User: The target is a putative pterin-4-alpha-carbinolamine dehydratase from Actinomycetes: MGDSTETDTISAEEFSATADVSEWHPADGTATAVFRTGSFARGVDFVDLIGELADAADHHPDVDLRYPSVTVRLSSHDIGGLSRRDAALARAISDAARSLGVEAETDEG

The starting binder is a nanobody: EVQLVESGGGLVQAGGSLRLFCAASGFTSSILFFAWLRQAPGKRREWVAMIRSRGRIYYADSVKDRFTISRDNAKNTVSLQMNSLKPEDTAIYFCAALRLVIGDLPTFEWHWGQGTQVTVSS

Here is the predicted structure of the unmutated complex.
Amino acid sequence: MGDSTETDTISAEEFSATADVSEWHPADGTATAVFRTGSFARGVDFVDLIGELADAADHHPDVDLRYPSVTVRLSSHDIGGLSRRDAALARAISDAARSLGVEAETDEG
Amino acid sequence: EVQLVESGGGLVQAGGSLRLFCAASGFTSSILFFAWLRQAPGKRREWVAMIRSRGRIYYADSVKDRFTISRDNAKNTVSLQMNSLKPEDTAIYFCAALRLVIGDLPTFEWHWGQGTQVTVSS
Repeated sequence: MGDSTETDTISAEEFSATADVSEWHPADGTATAVFRTGSFARGVDFVDLIGELADAADHHPDVDLRYPSVTVRLSSHDIGGLSRRDAALARAISDAARSLGVEAETDEG
Repeated sequence: EVQLVESGGGLVQAGGSLRLFCAASGFTSSILFFAWLRQAPGKRREWVAMIRSRGRIYYADSVKDRFTISRDNAKNTVSLQMNSLKPEDTAIYFCAALRLVIGDLPTFEWHWGQGTQVTVSS
């Protein structure tokens, strides 16, 4: 409707309509993206960046750091699904990755 | 209005140095990240360095130990000291800044400068 509060759940379709989140896969109340960081050291640096964005937004993802990649999962546990907070942080992470030349895995999906 | 203005670009001999400077104005909230990116002719834009609000610094491998990024939060400025310059450093260098816009839904916005040309000749 016209209510865009950050605390309301949004559908997977509504999540995907947010600009610049195409690498995120919304399913079952969680949005997931995989970023091809290429080395463990680059992954550590990327996770640290995600942490600063998350702390600034007071909204925190689950993060899985692997040798070649970082997987990020966003959900709003307090409401049991996805929210506009998830979409906003997803966009910020994706924008940061693109600015740093870190590609997301989208060719397989 | 939010603006980023780069300066300090120019022509320099290989092995030389340049300092780039970027002034941010019109920001009403703290800048989370400053970054320098560059784009050489026919290549994709690549990040060069980033300095975050908490002071953590990243450098691309190709410039590590030759370039130094620094920021002055009181003046909303960032600089890039470029030493031991090589012809492959030739590019347009862009300043970028990330801020959190506070409102009903906090959003993150990247802002970009117009770029400054750096040309390194042999």

Where do they meet?

Advisor: The nanobody's three CDR loops and part of its framework cover a mostly helical surface. There the target offers an acidic strip (D45, D48, E52, D55), a nonpolar patch (L49, L53, A56, A57, L89, A92) and a basic edge around R84. All structures and outcomes here are model predictions, untested by experiment. Numbering runs sequentially along each chain rather than following an antibody scheme. Mutations are always in the binder, and the residues they contact are the target's.

User: What do R56E, L105Y and F108L do together?

Advisor: R56 in CDR2 forms salt bridges with D45 and D48. In CDR3, L105 touches E6 and R84, while F108 covers L53, A56, A57, L89 and A92. The mutant scores below the start, which remains our reference, the best design so far. It cannot be placed reliably on the target. Charge repulsion at 56 and a smaller side chain at 108 are plausible causes.

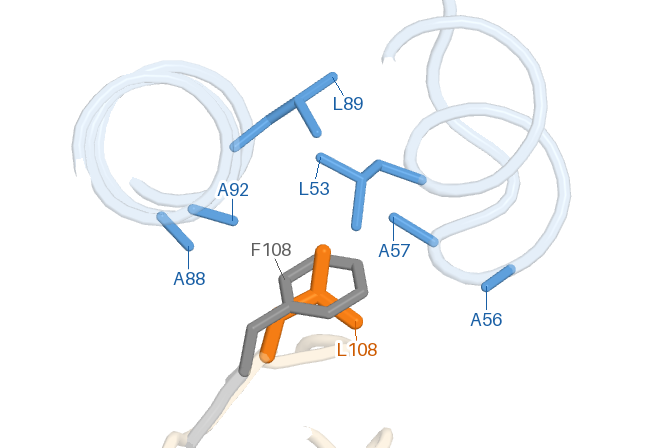
F108L near target L53, A56, L89 and A92, with the old side chain gray, the new one orange and target residues blue. Here and below, any dashes link polar atoms that lie close in one sampled model; the text counts only contacts that most of the models share.

User: And R52N?

Advisor: R52 in CDR2 pairs with D48 and E52, hydrogen-bonds to the backbone of D45 and D48, and touches L49. Predicted binding is about the same, so the reference stays. N52 only grazes E52, and binder F33 loses L53, but binder Y58 now reaches D48, which may compensate.

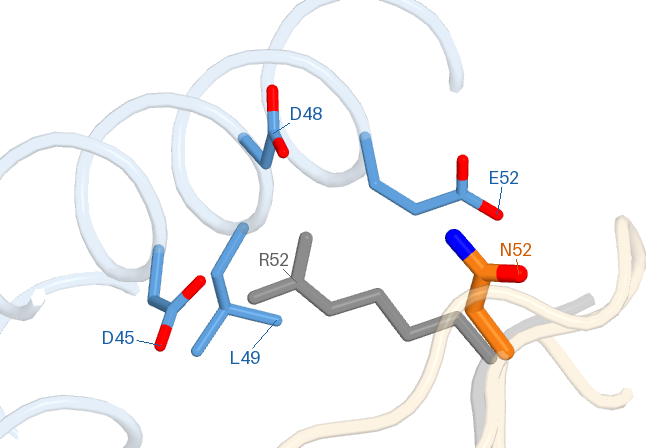
R52N beside target D45, D48, L49 and E52.

User: What about Y58L?

Advisor: Y58 in CDR2 has no consistent target contact in the reference. The mutant scores about level and is not kept. Leucine touches D45, but a nonpolar group beside a carboxylate probably adds little.

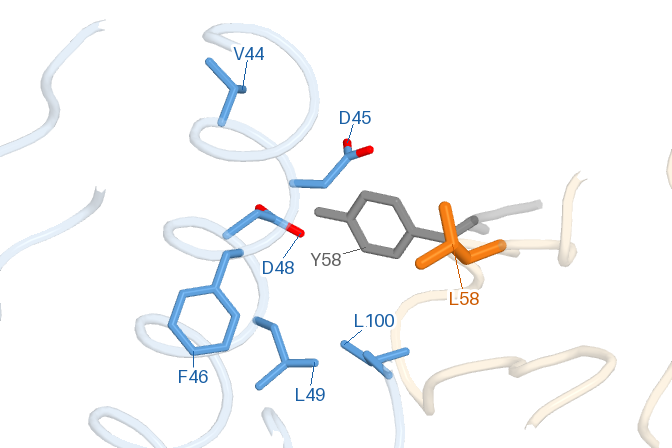
Y58L with target D45, D48 and L49.

User: How does L105Y fare alone?

Advisor: L105 rests against E6 and R84. The mutation is predicted to boost binding, and this mutant becomes the reference. Tyrosine contacts R84 and A88, and binder R52 gains a salt bridge to D45. A broad ring probably lies along the target's arginine better than a branched side chain does.

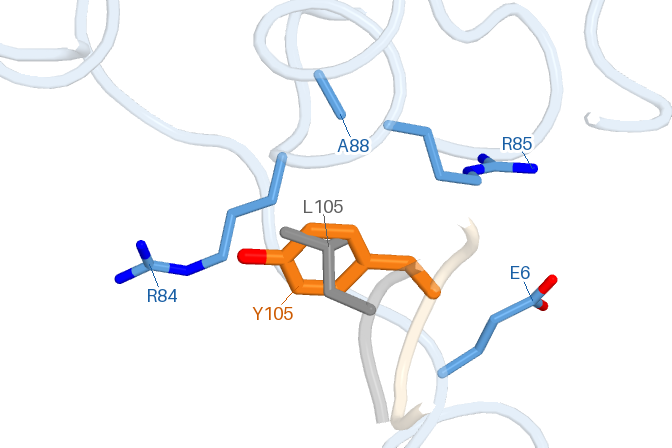
L105Y among target E6, R84, R85 and A88.

User: What happens with F33A, R52S and Y105P?

Advisor: F33 in CDR1 touches L49, E52 and L53, R52 pairs with D45, D48 and E52, and Y105 meets R84 and A88. This is expected to be a weaker binder. A33 makes no lasting contact, S52 hydrogen-bonds to E52, and P105 touches R84, R85 and A88. Losing two aromatic rings may be the cost, though the three effects cannot be separated.

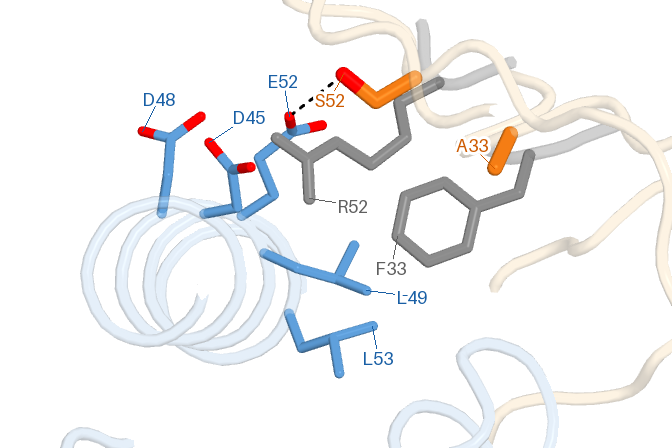
R52S and F33A near target D48, L49, E52 and L53.

User: And F33Y?

Advisor: F33 lies against L49, E52 and L53. The mutant scores far below the reference. Tyrosine keeps both leucines but loses E52, and binder R52 loses its bridge to D45, although binder Y105 gains R85. These modest changes hardly explain so large a drop; burying a hydroxyl without a hydrogen-bond partner might.

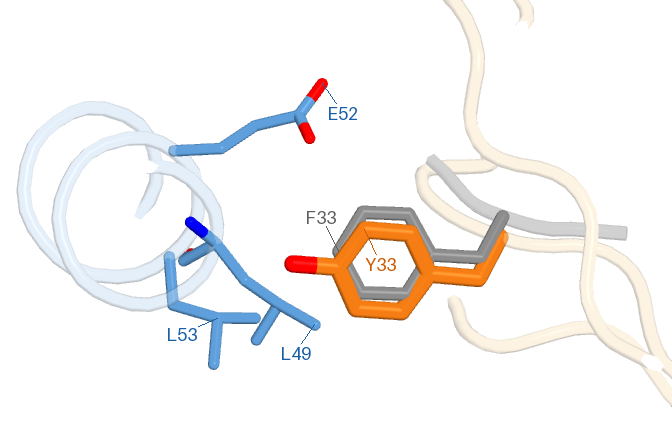
F33Y with target L49, E52 and L53.

User: What does F108Y do?

Advisor: F108 sits among L53, A57, L89 and A92. Predicted binding is essentially unchanged, and phenylalanine stays. Tyrosine keeps most of that packing, trades A57 for A88 and hydrogen-bonds to the backbone of L53. That bond may just repay the cost of taking the hydroxyl out of water.

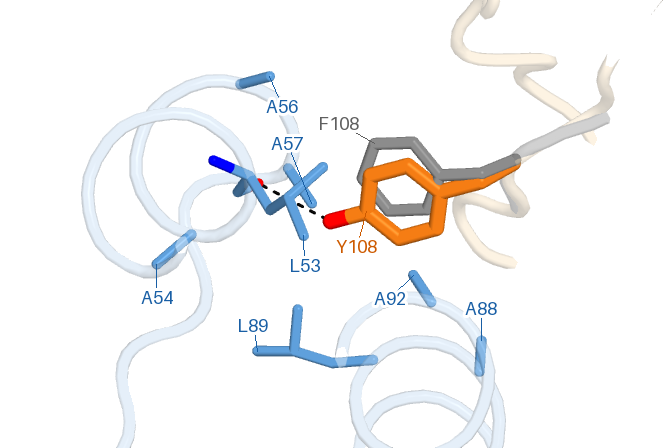
F108Y among target L53, A57, A88, L89 and A92.

User: How about Y105D?

Advisor: Y105 contacts R84 and A88. The mutation is predicted to diminish binding. Aspartate touches only R84, with no salt bridge, and binder P106 loses A57. An opposite charge apparently cannot replace the ring's surface here.

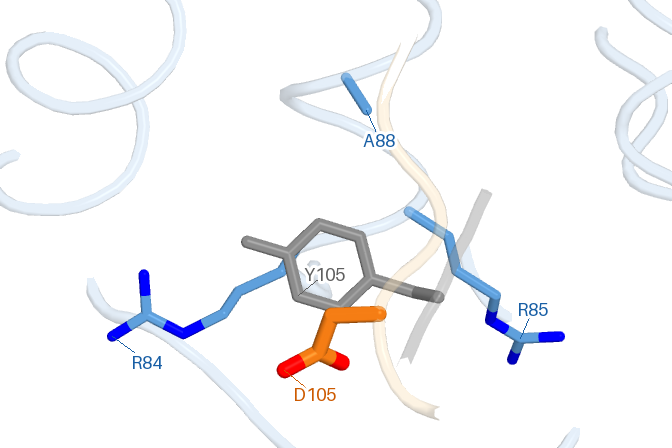
Y105D beside target R84, R85 and A88.

User: And Y105Q?

Advisor: It replaces the same ring against R84 and A88, and it also scores below the reference. Glutamine keeps R84 but loses A88. Since it is neutral, the shared problem is probably lost packing rather than charge.

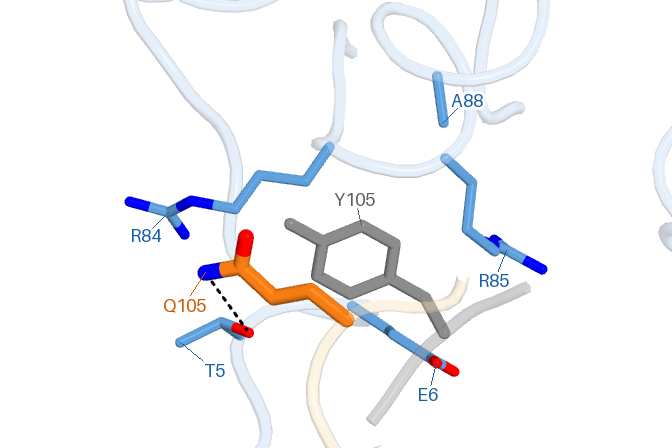
Y105Q near target E6, R84, R85 and A88.

User: What about R52T?

Advisor: R52 bridges to D45, D48 and E52 and touches L49. The mutant is expected to be a stronger binder and becomes the reference. Threonine sits against E52 and hydrogen-bonds to it, while binder M50 gains L49 and S99 and binder Y58 gains D45. A compact residue may let its neighbours settle closer. Asparagine is also short but brings no gain, so threonine's hydrogen bond or branched shape probably matters too.

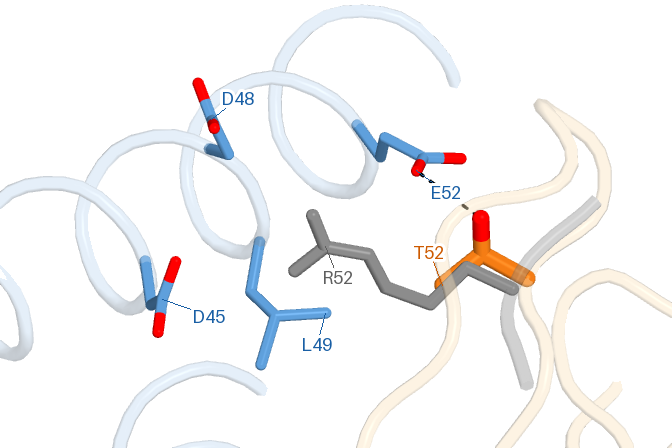
R52T with target D45, D48, L49 and E52.

User: What comes of R54Y, D104H and W110K?

Advisor: R54 in CDR2 forms salt bridges with E52 and D55. In CDR3, D104 grazes E6 and W110 grazes D95. The mutant scores below the reference. Y54 touches E52 without either bridge, H104 has no stable partner, and K110 only brushes D95 and S99. Binder R56 gains a bridge to E52, but binder F33 loses L49, E52 and L53. Removing the charge at 54 is a likely contributor.

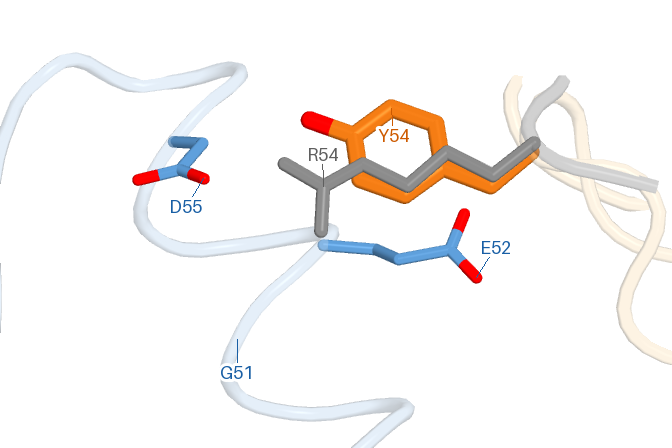
R54Y beside target G51, E52 and D55.

User: And Y105Q, P106M and W110K?

Advisor: Y105 now covers R84, R85 and A88, P106 touches A57, and W110 brushes D95. Together the mutations are predicted to diminish binding. M106 contacts A57 and R85 and makes a backbone hydrogen bond to E6, and K110 pairs with D95. However, Q105 makes only glancing contacts, and binder F33 again loses its partners. The new polar bonds seem not to repay the lost packing.

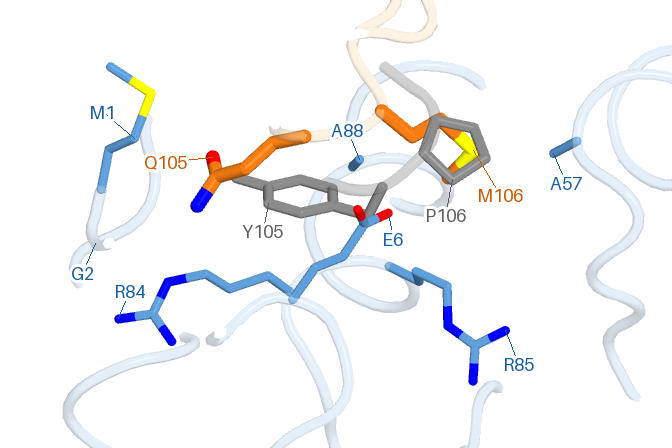
Y105Q and P106M near target E6, A57, R84 and R85.

User: How do M50Y, R54N and Y105N fare?

Advisor: M50 in CDR2 touches L49 and S99, R54 pairs with E52 and D55, and Y105 covers R84, R85 and A88. This is expected to be a far weaker binder. No dependable binding geometry emerges, so crowding at 50, lost charge at 54 and lost surface at 105 are only possibilities.

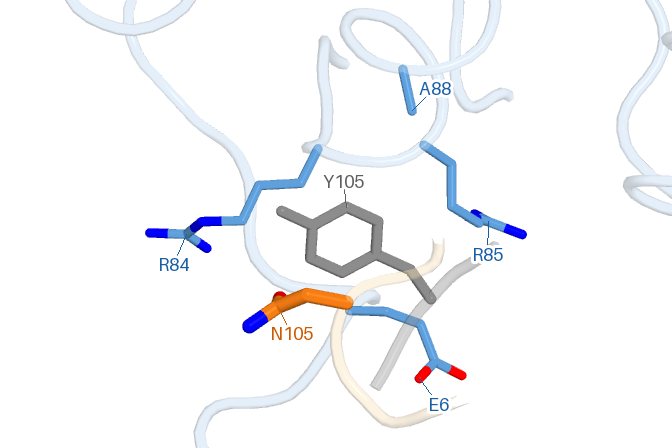
Y105N laid onto the reference's pose, near target E6, R84, R85 and A88.

User: What about L32F, L100Y and F108I?

Advisor: Binder L32 in CDR1 and binder L100 in CDR3 both touch A56, while F108 meets L53, A57, L89 and A92. The mutant scores far below the reference. The nanobody shifts, putting F32 on L53 and A56, Y100 on A57 and A88, and I108 on A88, R91 and A92. All three remain largely hydrophobic, which suggests that this patch also demands the matching shape.

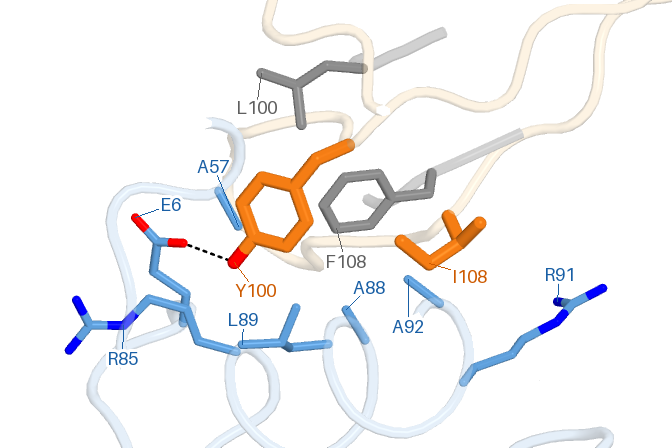
F108I and L100Y among target A57, A88, R91 and A92.

User: What do S30P, Y105F and W110L do?

Advisor: S30 in CDR1 has no regular target contact, Y105 covers R84, R85 and A88, and W110 skims D95. The mutant scores above the reference and replaces it. P30 still has no partner, F105 lies against R84 and R85, and L110 makes firmer contact with D95. Binder F33 moves from L49, E52 and L53 to A96 and S99, and binder L32 gains L53. Proline may stiffen CDR1 and leucine may fit more easily, but no single mutation can be credited.

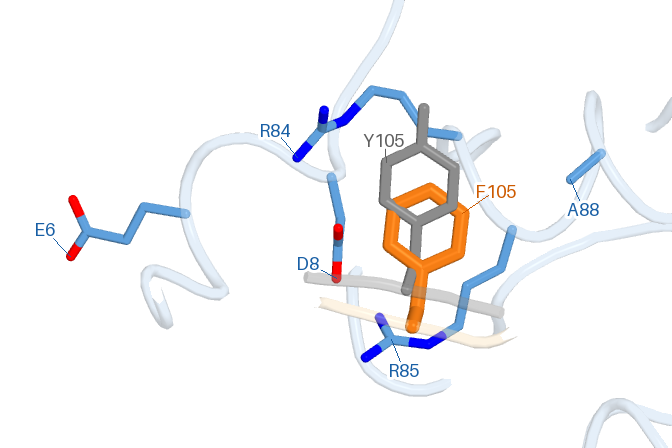
Y105F with target E6, R84, R85 and A88.

User: And D104G?

Advisor: D104 only brushes R85. The mutant scores about even with the reference, which is retained. Glycine grazes E6, and binder R54 loses its backbone hydrogen bond to E52. The side chain at 104 seems to contribute little.

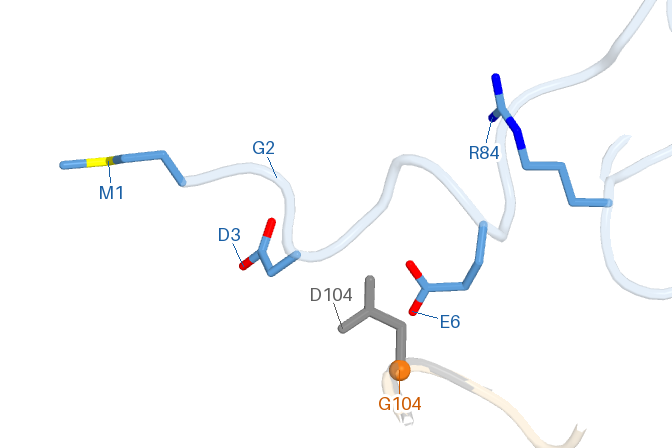
D104G near target D3, E6 and R84.

User: What does F33Y do in this reference?

Advisor: F33 now rests on A96 and S99. The mutation is predicted to diminish binding sharply. Tyrosine scarcely reaches D95 and S99, binder L32 loses L53, and the binder's framework W47 loses R42 and G101. The hydroxyl appears hard to accommodate in either setting, and here it may unsettle the surrounding interface.

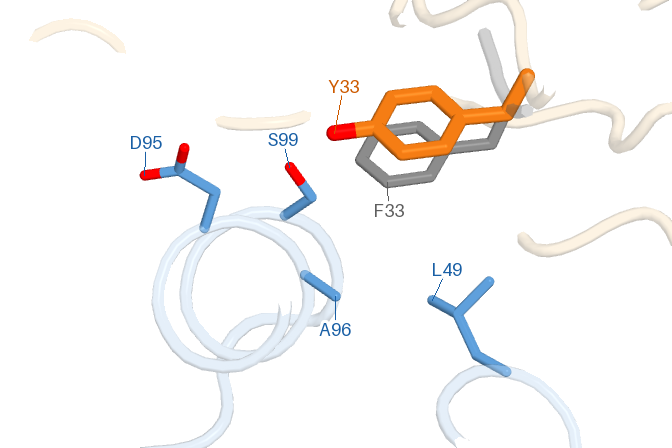
F33Y beside target L49, D95, A96 and S99.

User: And F33Y with F105Y and L110N?

Advisor: F33 touches A96 and S99, F105 touches R84 and R85, and L110 touches D95. A much weaker binder is expected. Both tyrosines keep those partners, Y105 adds E6, and N110 hydrogen-bonds to D95. Binder F108 gains L89 but loses L53 and A56, and binder W47 loses R42. Given its effect alone, F33Y is the likeliest cause.

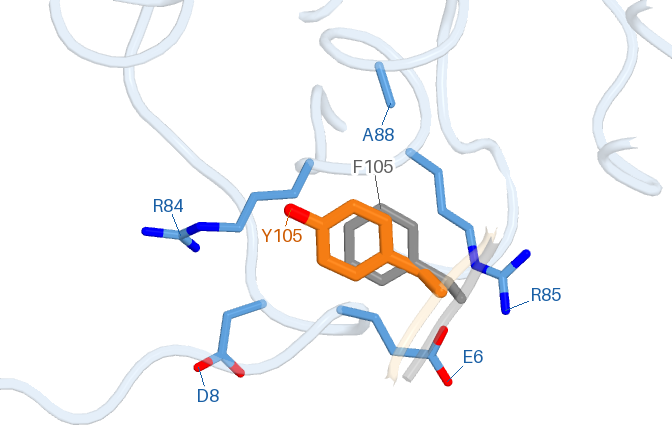
F105Y among target E6, R84, R85 and A88.

User: What about F33Y, L100V and F108N?

Advisor: F33 meets A96 and S99, binder L100 meets A56, and F108 covers L53, A56, A57 and A92. The mutant scores far below the reference. Its placement is too uncertain to assign contacts. A small polar residue facing the nonpolar patch probably compounds the effect of F33Y.

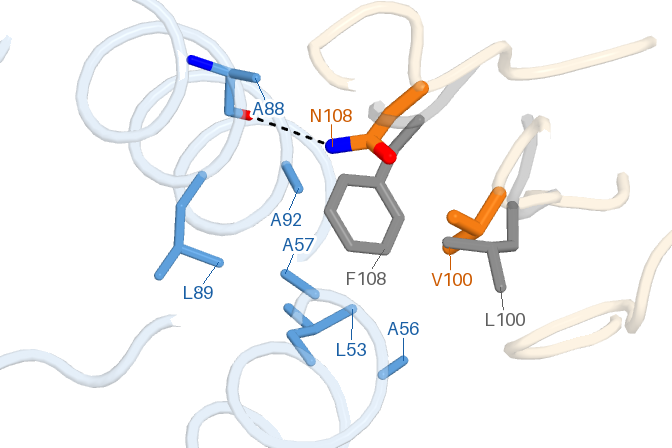
F108N and L100V near target L53, A56, A57 and A92.

User: Which design is best overall?

Advisor: The one carrying S30P, R52T, L105F and W110L, which scores far above the start and has a confidently predicted interface: EVQLVESGGGLVQAGGSLRLFCAASGFTSPILFFAWLRQAPGKRREWVAMITSRGRIYYADSVKDRFTISRDNAKNTVSLQMNSLKPEDTAIYFCAALRLVIGDFPTFELHWGQGTQVTVSS

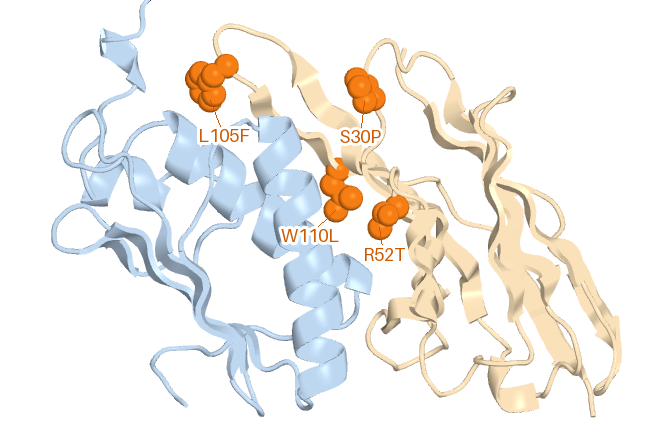
The final complex, with the target pale blue, the binder pale orange and side chains that differ from the start as orange spheres.

User: What does this target want from a binder?

Advisor: The predictions favor a closely fitted hydrophobic centre. Binder L32, L100, P106 and F108 cover target L53, A56, A57 and A92, with tyrosine tolerated at 108. Binder F33, W47 and M50 gather around target S99, and an aromatic ring at 105 suits target R84 and R85. Along the acidic strip, they favor small hydrogen-bonding residues, binder T52 and S53, against target E52, with binder R54 and R56 reaching target D55 and D48.

They disfavor tyrosine at 33 most clearly, and also aspartate or glutamine at 105. Removing the ring at 108 or the positive charge at 54 or 56 looks risky too, although that evidence comes only from combined mutations.